# An antibody Fv against an Fe-S cluster protector protein

The target is an Fe-S cluster protector protein from the Terrabacteria group: MTIVCSRCGMTKDGLEAAPLPGALGARVSHHVCQECWNEWMQTSIRTINHYGLQPAVKEHREKIFELMTEFLKLPAE

The starting binder is an antibody Fv: VH: EVQLVQSGAEVKKPGASVKVSCKASGYIFKYDIIHWVRQAPGQGLEWIGGIEVIDGKAKYRRKFQGRVTMTADTSTSTVYMELSSLRSEDTAVYYCTRFPEIYRLNDSDYWGQGTLVTVSS VL: DVQVTQSPSSLSASVGDRVTITCRSSQSLKDPFDLHFLSWYLHKPGKAPQLLIYGGSDRASGVPDRFSGSGSGTDFTLTISSLQPEDFATYYCLQDLRTPPTFGQGTKVEIK

A model of the two together, with the target as the first chain:
């Protein structure tokens, strides 16, 4: 599937498979190219480590996904 | 209040088809994945398939591949499951559901009330 | 496919008992963010399944504190600290990390 990547703005193939389960994975796969997804995955590791975020803590994982939405420039649901 | 409301009970003969509807009330479910799960008498819960509402892309459990079709109509907030070539073993209560979404602010699950499909031999 | 296996298949218990049900997965249910895609459901005849626990340990809204989930990776436990009359039901675990999503075979909790 060819898309205009929400983050980089380039016309590229979208993600062939959802990178995460559920609605968020579906949303990402329709809007983001593989390169920008990989950049988020690397950025998320640094962000989690820097702020000491624990994804098992609901407030922390909500912050992580808010940051992901901002980083990838995902359209609103 | 958010609800998934399913169509009513069906009685079918072997070899027929059944189409069950599942309407979302109270929200638009553009990015949801709606799953279908059944329970036959005396059996556990069994996943049949799931559909991404935004693009109508469905995945099916292998044993139902070729007999099941799932579709979505975003304009009416409704998904459908059609099961063909019915057998007595397909007698079950069929549920539509959204699984809990840990990656989402609205992480709630939703279940339809269930639709009894009886296949008489 | 990922297989999930519950133990025990059934049990008899009295009101007030501590009940423990296990779910073992053939593959890790942990994703890249260390979140676990294992849910626990309560199911009674004639009613839709009711979510108790998601994410391995997160209690669903409105679910009493006596229900707790624990575990990681491949091994998960649902605990009912003090069984109540409304808790006699069949319990299922569900993995939804990998397609196809798969349910455990169920654990029937019956009144002794």
């Amino acid at each position: 599937m060819t898309i205009v990547c929400s983050r980089c703005g380039m016309t590229k193939d979208g993600l062939e498979a959802a990178p995460l389960p559920g609605a968020l994975g579906a949303r990402v796969s329709h809007h983001v190219c593989q390169e920008c997804w990989n950049e988020w995955m690397q950025t998320s590791i640094r962000t989690i480590n820097h702020y000491g975020l624990q994804p098992a803590v609901k407030e922390h994982r909500e912050k992580i996904f808010e940051l992901m939405t901002e980083f990838l420039k995902l359209p609103a649901e | 209040e958010v609800q998934l409301v399913q169509s009513g009970a069906e009685v079918k003969k072997p070899g027929a088809s059944v189409k069950v509807s599942c309407k979302a009330s109270g929200y638009i479910f553009k990015y949801d994945i709606i799953h279908w799960v059944r329970q036959a008498p005396g059996q556990g819960l069994e996943w049949i398939g799931g559909i991404e509402v935004i693009d109508g892309k469905a995945k099916y459990r292998r044993k139902f591949q070729g007999r099941v079709t799932m579709t979505a109509d975003t304009s009416t907030s409704t998904v459908y499951m059609e099961l063909s070539s019915l057998r007595s073993e397909d007698t079950a209560v069929y549920y539509c559901t959204r699984f809990p979404e840990i990656y989402r602010l609205n992480d709630s699950d939703y279940w339809g009330q269930g639709t009894l499909v009886t296949v008489s031999s | 496919d990922v297989q999930v296996t519950q133990s025990p298949s059934s049990l008899s218990a009295s009101v007030g008992d501590r009940v423990t049900i296990t779910c073992r997965s053939s593959q890790s249910l942990k994703d890249p963010f260390d979140l676990h895609f294992l849910s626990w459901y309560l199911h009674k005849p004639g009613k839709a399944p009711q979510l108790l626990i998601y994410g391995g340990s997160d209690r669903a809204s409105g679910v009493p504190d006596r229900f707790s989930g624990s575990g990681s990776g491949t091994d998960f436990t649902l605990t009912i600290s003090s069984l109540q009359p409304e808790d006699f039901a069949t319990y299922y675990c569900l993995q939804d990390l990998r397609t196809p999503p798969t349910f455990g075979q169920g654990t029937k909790v019956e009144i002794k």

The site includes the target's L20–P21–G22 loop, the following helix from A23 to H31, and the chain's end at A76 and E77. Other helices contribute nonpolar W40, M41, I48, F65 and M68, along with charged K58, R61 and E62. At the start, CDR-H1 and CDR-H2 lie along the A23–H31 helix, while CDR-H3 and CDR-L1 reach from the L20 loop toward R61.

Binder residues are marked VH or VL, and numbering runs sequentially along each chain. Each trial makes one mutation in the parent sequence, meaning the best design so far, and is compared with it. All structures and effects on binding are computed predictions that no experiment has tested.

## CDR-H2 and CDR-H3

Is VH K57→V best described as beneficial, detrimental or neutral? Neutral, by prediction. Neither lysine nor valine keeps a lasting contact with the target from this CDR-H2 position, which may be why removing the charge matters so little. VL P32 loses its contact with target M41 at no evident cost, and the parent sequence keeps its lysine.

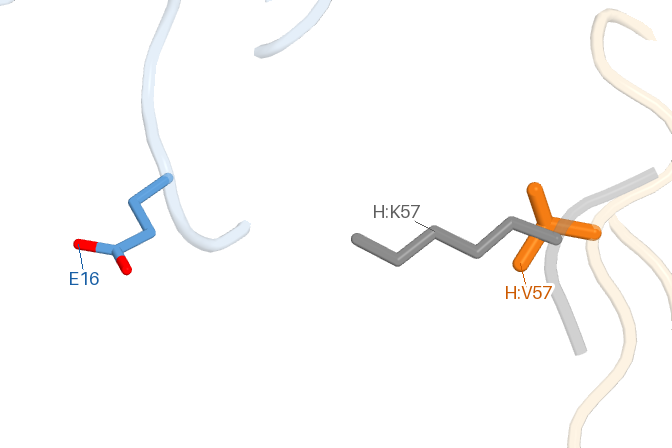
VH K57→V is shown with target E16, with the old side chain in gray, the new one in orange and the target in blue. Dashes in these pictures mark polar contacts in a single prediction; the description keeps to bonds found in a majority of the models.

Does VH E101→D hurt binding? No, predicted binding is essentially unchanged. The CDR-H3 glutamate rests against target G22 and A23 and hydrogen-bonds to the A23 backbone, whereas the shorter aspartate holds none of these contacts. The salt bridge from VH D107 to target K58 also goes. New packing elsewhere, including VL F33 against target F65, may compensate. The mutation is not kept.

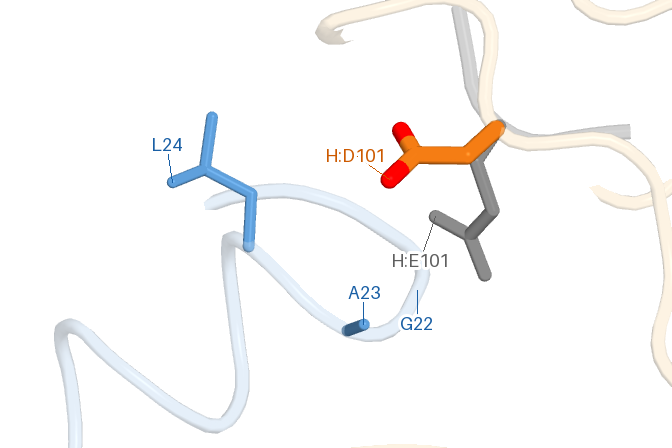
VH E101→D is shown with target G22, A23 and L24.

Is the VH L105→S variant worth pursuing? Yes, it is predicted to bind better. Both side chains sit against target E62 from CDR-H3, and a small polar residue plausibly suits that acidic neighbor better than leucine does. CDR-L1 also adjusts: VL P32 trades target M41 for L20, and VL F33 and VL L35 both reach target F65. The gain may come from either change. VH S105 enters the parent sequence.

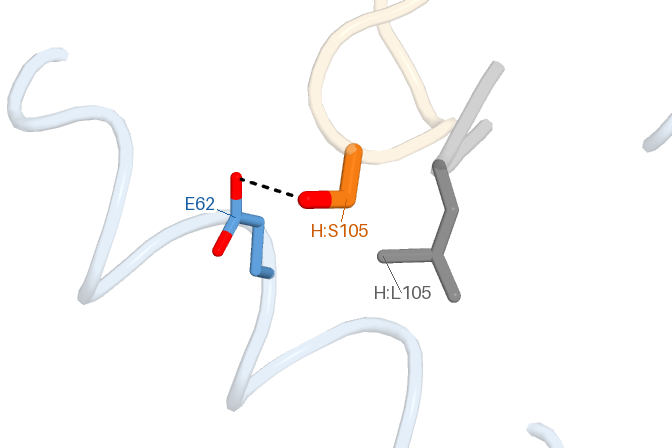
VH L105→S is shown with target E62.

## CDR-H1 and CDR-L1

Is the binder improved by VH Y31→S? It appears not; predicted binding worsens. The CDR-H1 tyrosine lies against target A23 and R27 and hydrogen-bonds to target H31. Serine only grazes target A23, R27 and E77. It still has a hydroxyl, but is probably too short to cover the helix or reach the histidine. Tyrosine stays.

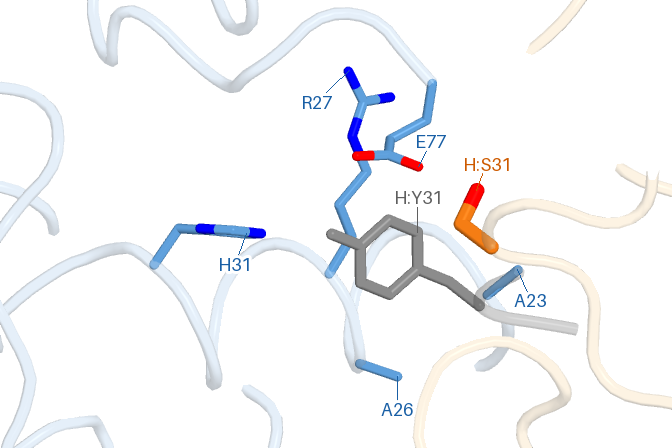
VH Y31→S is shown with target A23, A26, R27, H31 and E77.

If you tried VL F33→Y, what outcome would you anticipate? Essentially no change in predicted binding. The CDR-L1 phenylalanine nestles among target L20, M41, I48 and F65. Tyrosine gives up M41, adds target P55 and M68, and hydrogen-bonds to target W40. Either ring seems to fill this nonpolar patch, and the added bond brings no clear advantage, so phenylalanine remains.

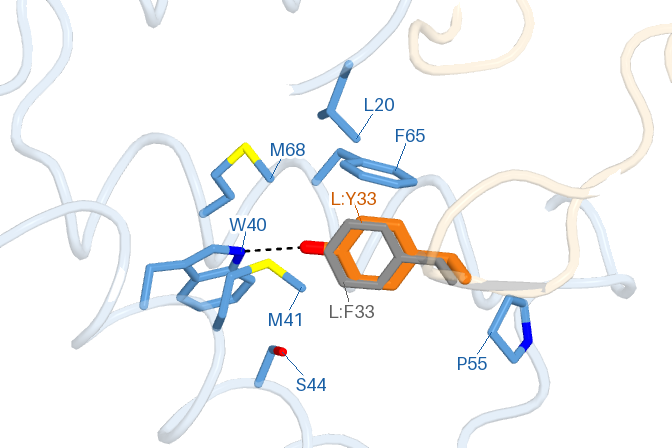
VL F33→Y is shown with target L20, W40, M41, S44, P55, F65 and M68.

Which label fits VL F37→R: beneficial, detrimental or neutral? The prediction is neutral. This CDR-L1 residue leans on target P21 before and after the mutation. The nonpolar stretch of arginine can probably stand in for the ring against proline. The parent sequence is unchanged.

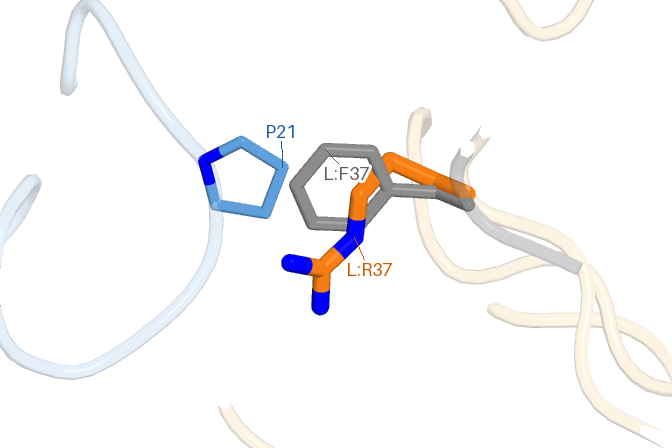
VL F37→R is shown with target P21.

Does VH F29→S hurt binding? No, it is predicted to help. Phenylalanine has no stable target partner at this CDR-H1 position, while serine hydrogen-bonds to target E77. Its neighbors join in, with VH Y27 bonding to the E77 backbone and VH Y31 packing against the same residue. Farther off, VL F33 gains target M68. A small hydrogen-bond donor appears to let the loop settle against the target's acidic end. VH S29 is carried forward alongside VH S105.

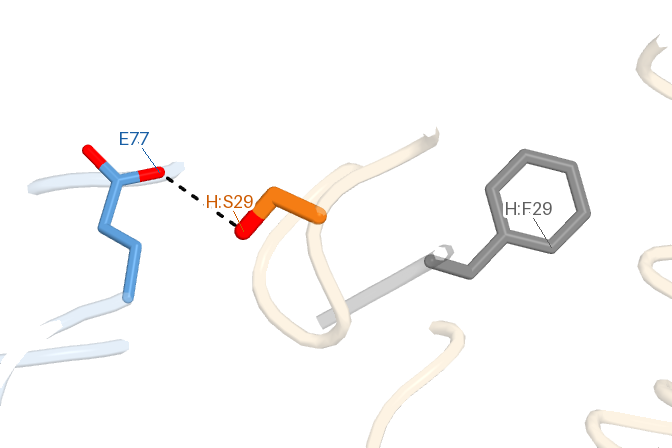
VH F29→S is shown with target E77.

Is the VL F37→M variant worth pursuing? Not for binding, which is predicted to stay about the same. Methionine meets target P21 just as phenylalanine and arginine do, suggesting that this contact needs some hydrocarbon surface but no aromatic ring. The parent sequence keeps phenylalanine.

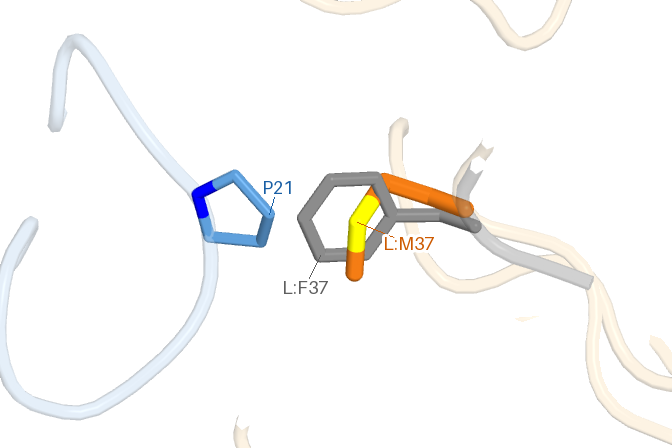
VL F37→M is shown with target P21.

## The VH loops and the target's C-terminus

Is the binder improved by VH R104→N? It appears not; modeled binding weakens. The CDR-H3 arginine lies against target A23 and forms a salt bridge with target E77. Asparagine loses both and touches target F65 instead, while VL F33 parts from target M68. The cost could reflect the lost contacts together with the poor match between a polar amide and a nonpolar ring. Arginine is retained.

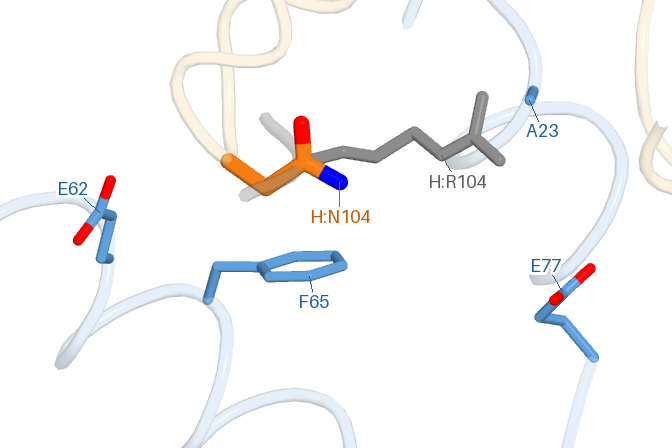
VH R104→N is shown with target A23, E62, F65 and E77.

What would you expect from trying VH K30→R? Essentially no change in computed binding. Lysine makes no persistent target contact from this CDR-H1 position, and arginine adds a hydrogen bond to the backbone of target A76. A bond so near the chain's end may gain little over bonding to water. The mutation is not adopted.

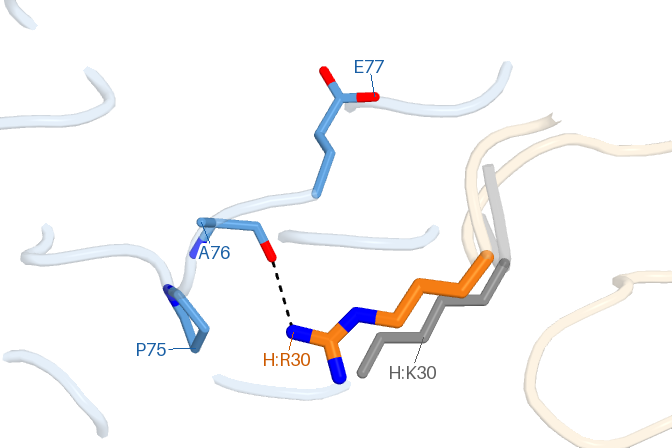
VH K30→R is shown with target P75, A76 and E77.

Would you call VH I34→M beneficial, detrimental or neutral? Neutral, according to the prediction. Although the position belongs to CDR-H1, neither side chain engages the target. One nonpolar residue replaces another of similar size, and the parent sequence stays as it is.

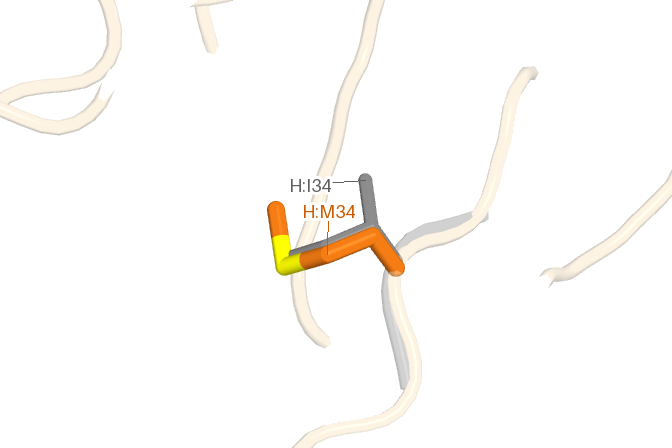
VH I34→M is shown with no target residue close enough to draw.

Does VH E52→W hurt binding? No, modeled binding is about the same. The CDR-H2 glutamate only brushes target A26 and H30, and tryptophan finds no lasting contact despite its size. There seems to be little to lose here, and the ring adds nothing evident. Glutamate stays.

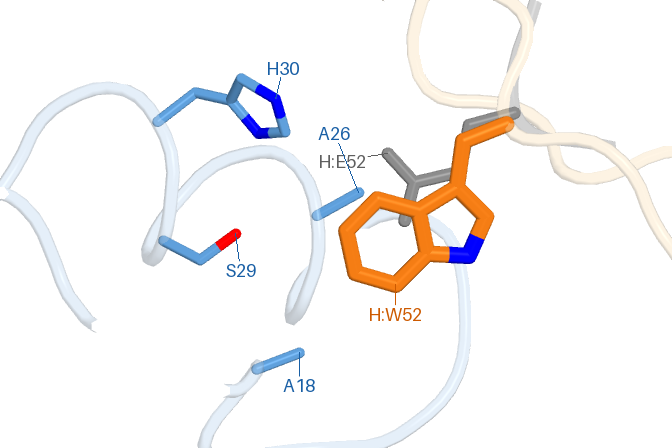
VH E52→W is shown with target A18, A26, S29 and H30.

Is the VH S29→H variant worth pursuing? No, it is predicted to bind worse. Serine's hydrogen bond to target E77 gives way to a glancing touch, and VH Y27 loses its bond to the E77 backbone. VH Y31 and VH I54 also stop packing against target H31 and H30, respectively. Since histidine and phenylalanine both fall short of serine, small size probably matters as well as polarity. Serine is kept.

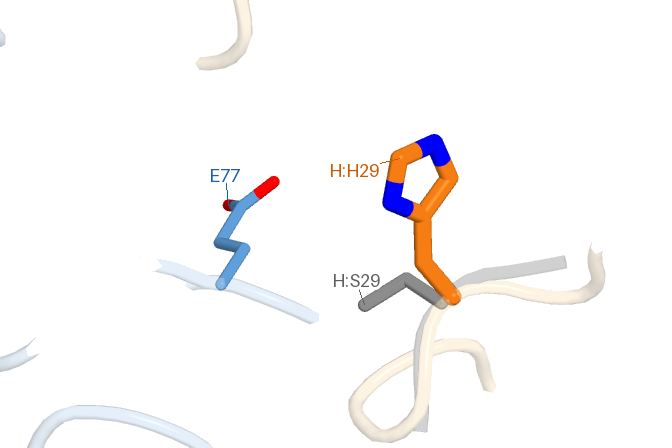
VH S29→H is shown with target E77.

Is the binder improved by VH R104→L? It appears not; predicted binding hardly changes. Leucine only skims target A23 and L24 and cannot form arginine's salt bridge with target E77. VH Y27, VH I54 and VL F33 lose contacts too. The salt bridge therefore looks dispensable, and its loss alone cannot account for the asparagine result. Leucine may suit the nonpolar surroundings better than asparagine, though the contacts do not settle this. Arginine remains.

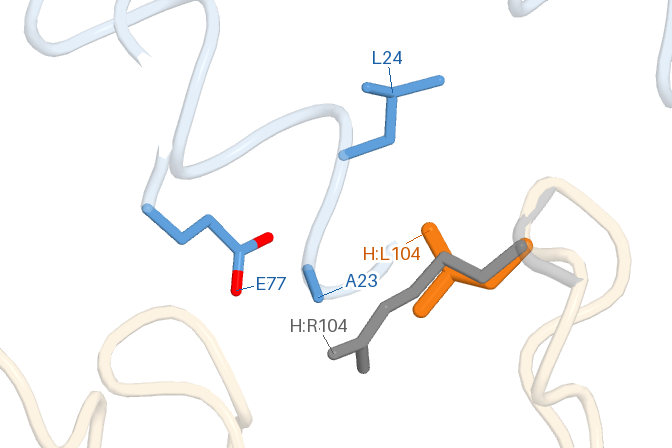
VH R104→L is shown with target A23, L24 and E77.

## The surface around target F65

If you tried VH Y103→D, what would you anticipate? A decline in predicted binding. The CDR-H3 tyrosine covers target L20, P21, L24 and F65. Aspartate keeps only L24 and F65 and brings a negative charge close to target E77. Reduced packing, a charge on a nonpolar surface and repulsion between the acids probably all contribute. The mutation is dropped.

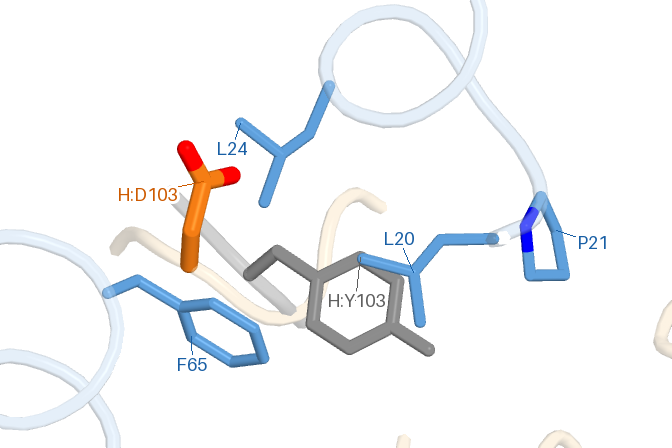
VH Y103→D is shown with target L20, P21, L24 and F65.

Is VH I102→W beneficial, detrimental or neutral? Detrimental, and the predicted loss is large. The CDR-H3 isoleucine rests against target R61 and hydrogen-bonds to it through the backbone. Tryptophan spreads over target L24, R61 and F65 but loses that bond, and neighboring VH Y103 comes away from target L20 and P21. The bulky ring seems to disturb the loop's fit, and new hydrogen bonds from nearby residues to target E62 and E77 do not make up for it. Isoleucine stays.

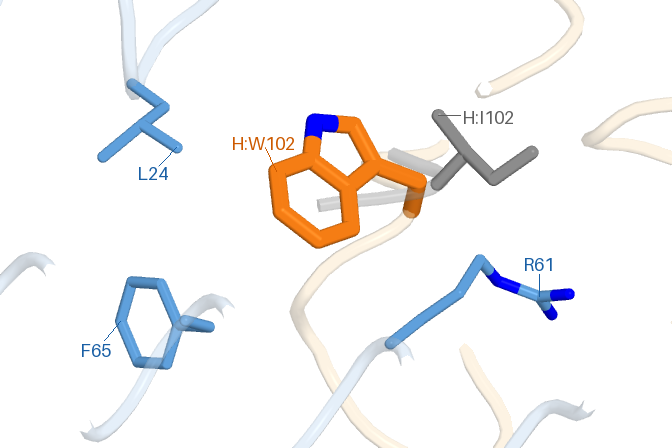
VH I102→W is shown with target L24, R61 and F65.

Does VH Y103→M hurt binding? Yes, it is predicted to. Methionine preserves tyrosine's contacts with target L20, L24 and F65 but misses P21. Elsewhere, VH R104 loses target A23 and VL F33 loses target I48. Both replacements tried here give up P21, which suggests that the broad ring offers a fit that nonpolar character alone cannot supply. The parent sequence keeps tyrosine.

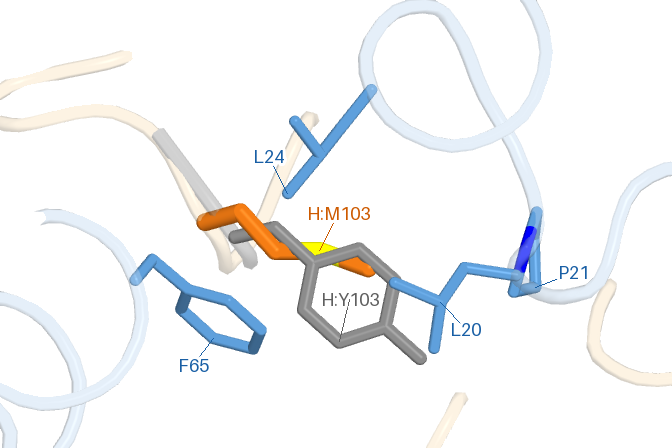
VH Y103→M is shown with target L20, P21, L24 and F65.

Is the VL F33→V variant worth pursuing? No, it is predicted to bind far worse. Phenylalanine spans target L20, M41, I48, F65 and M68, whereas valine reaches only I48. Given that tyrosine is tolerated here, the likely problem is that a short, branched side chain leaves most of the patch uncovered. Phenylalanine is retained.

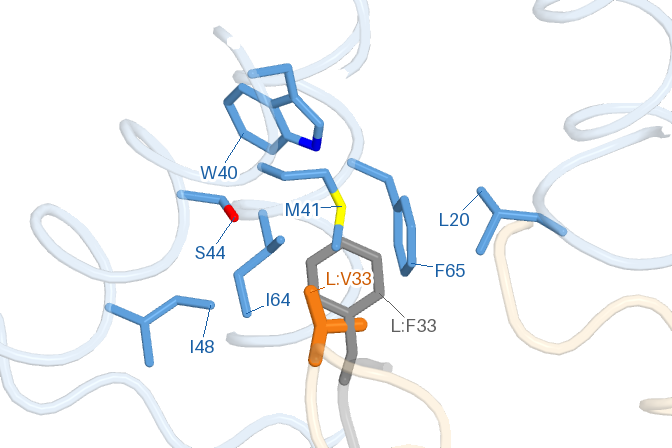
VL F33→V is shown with target L20, W40, M41, S44, I48, I64 and F65.

## The interface as a whole

The best design carries VH L105→S and VH F29→S. Its interface is modeled with confidence, and it is predicted to bind far better than the starting design.

Its sequence is: VH: EVQLVQSGAEVKKPGASVKVSCKASGYISKYDIIHWVRQAPGQGLEWIGGIEVIDGKAKYRRKFQGRVTMTADTSTSTVYMELSSLRSEDTAVYYCTRFPEIYRSNDSDYWGQGTLVTVSS VL: DVQVTQSPSSLSASVGDRVTITCRSSQSLKDPFDLHFLSWYLHKPGKAPQLLIYGGSDRASGVPDRFSGSGSGTDFTLTISSLQPEDFATYYCLQDLRTPPTFGQGTKVEIK

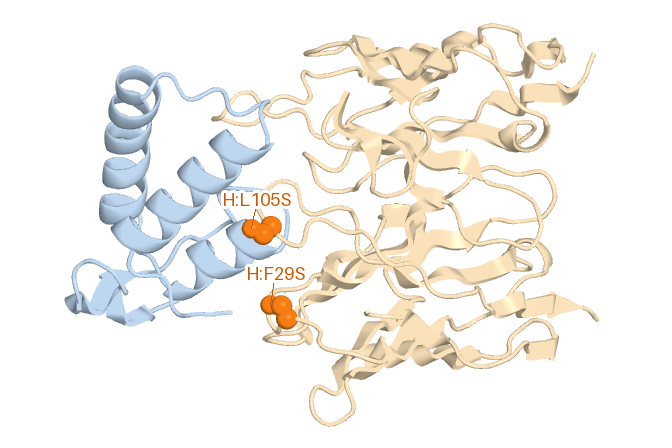
The final complex is shown with the target in pale blue, the binder in pale orange and the side chains that differ from the start as orange spheres.

What does this target want from a binder? The predictions favor aromatic rings on the nonpolar surface around target L20 and F65: phenylalanine or tyrosine at VL 33, and tyrosine at VH 103. They also favor tyrosine at VH 31, along the helix bearing target R27 and H31, and isoleucine at VH 102, with its backbone bonded to target R61. Near the target's acidic residues they prefer small, polar serine, at VH 29 by E77 and at VH 105 by E62.

There is more freedom at VL 37, where phenylalanine, methionine and arginine all serve against target P21, and at VH 104, which accepts arginine or leucine but fares worse with asparagine. The mutations tried at VH 30, 34, 52, 57 and 101 make little predicted difference.

The predictions argue against removing the rings at VH 31, VH 103 and VL 33, placing an acid at VH 103, or putting a bulky ring at VH 29 or VH 102. An extra hydrogen bond or a larger side chain does not by itself improve predicted binding, so each is best judged together with its effect on the neighboring contacts.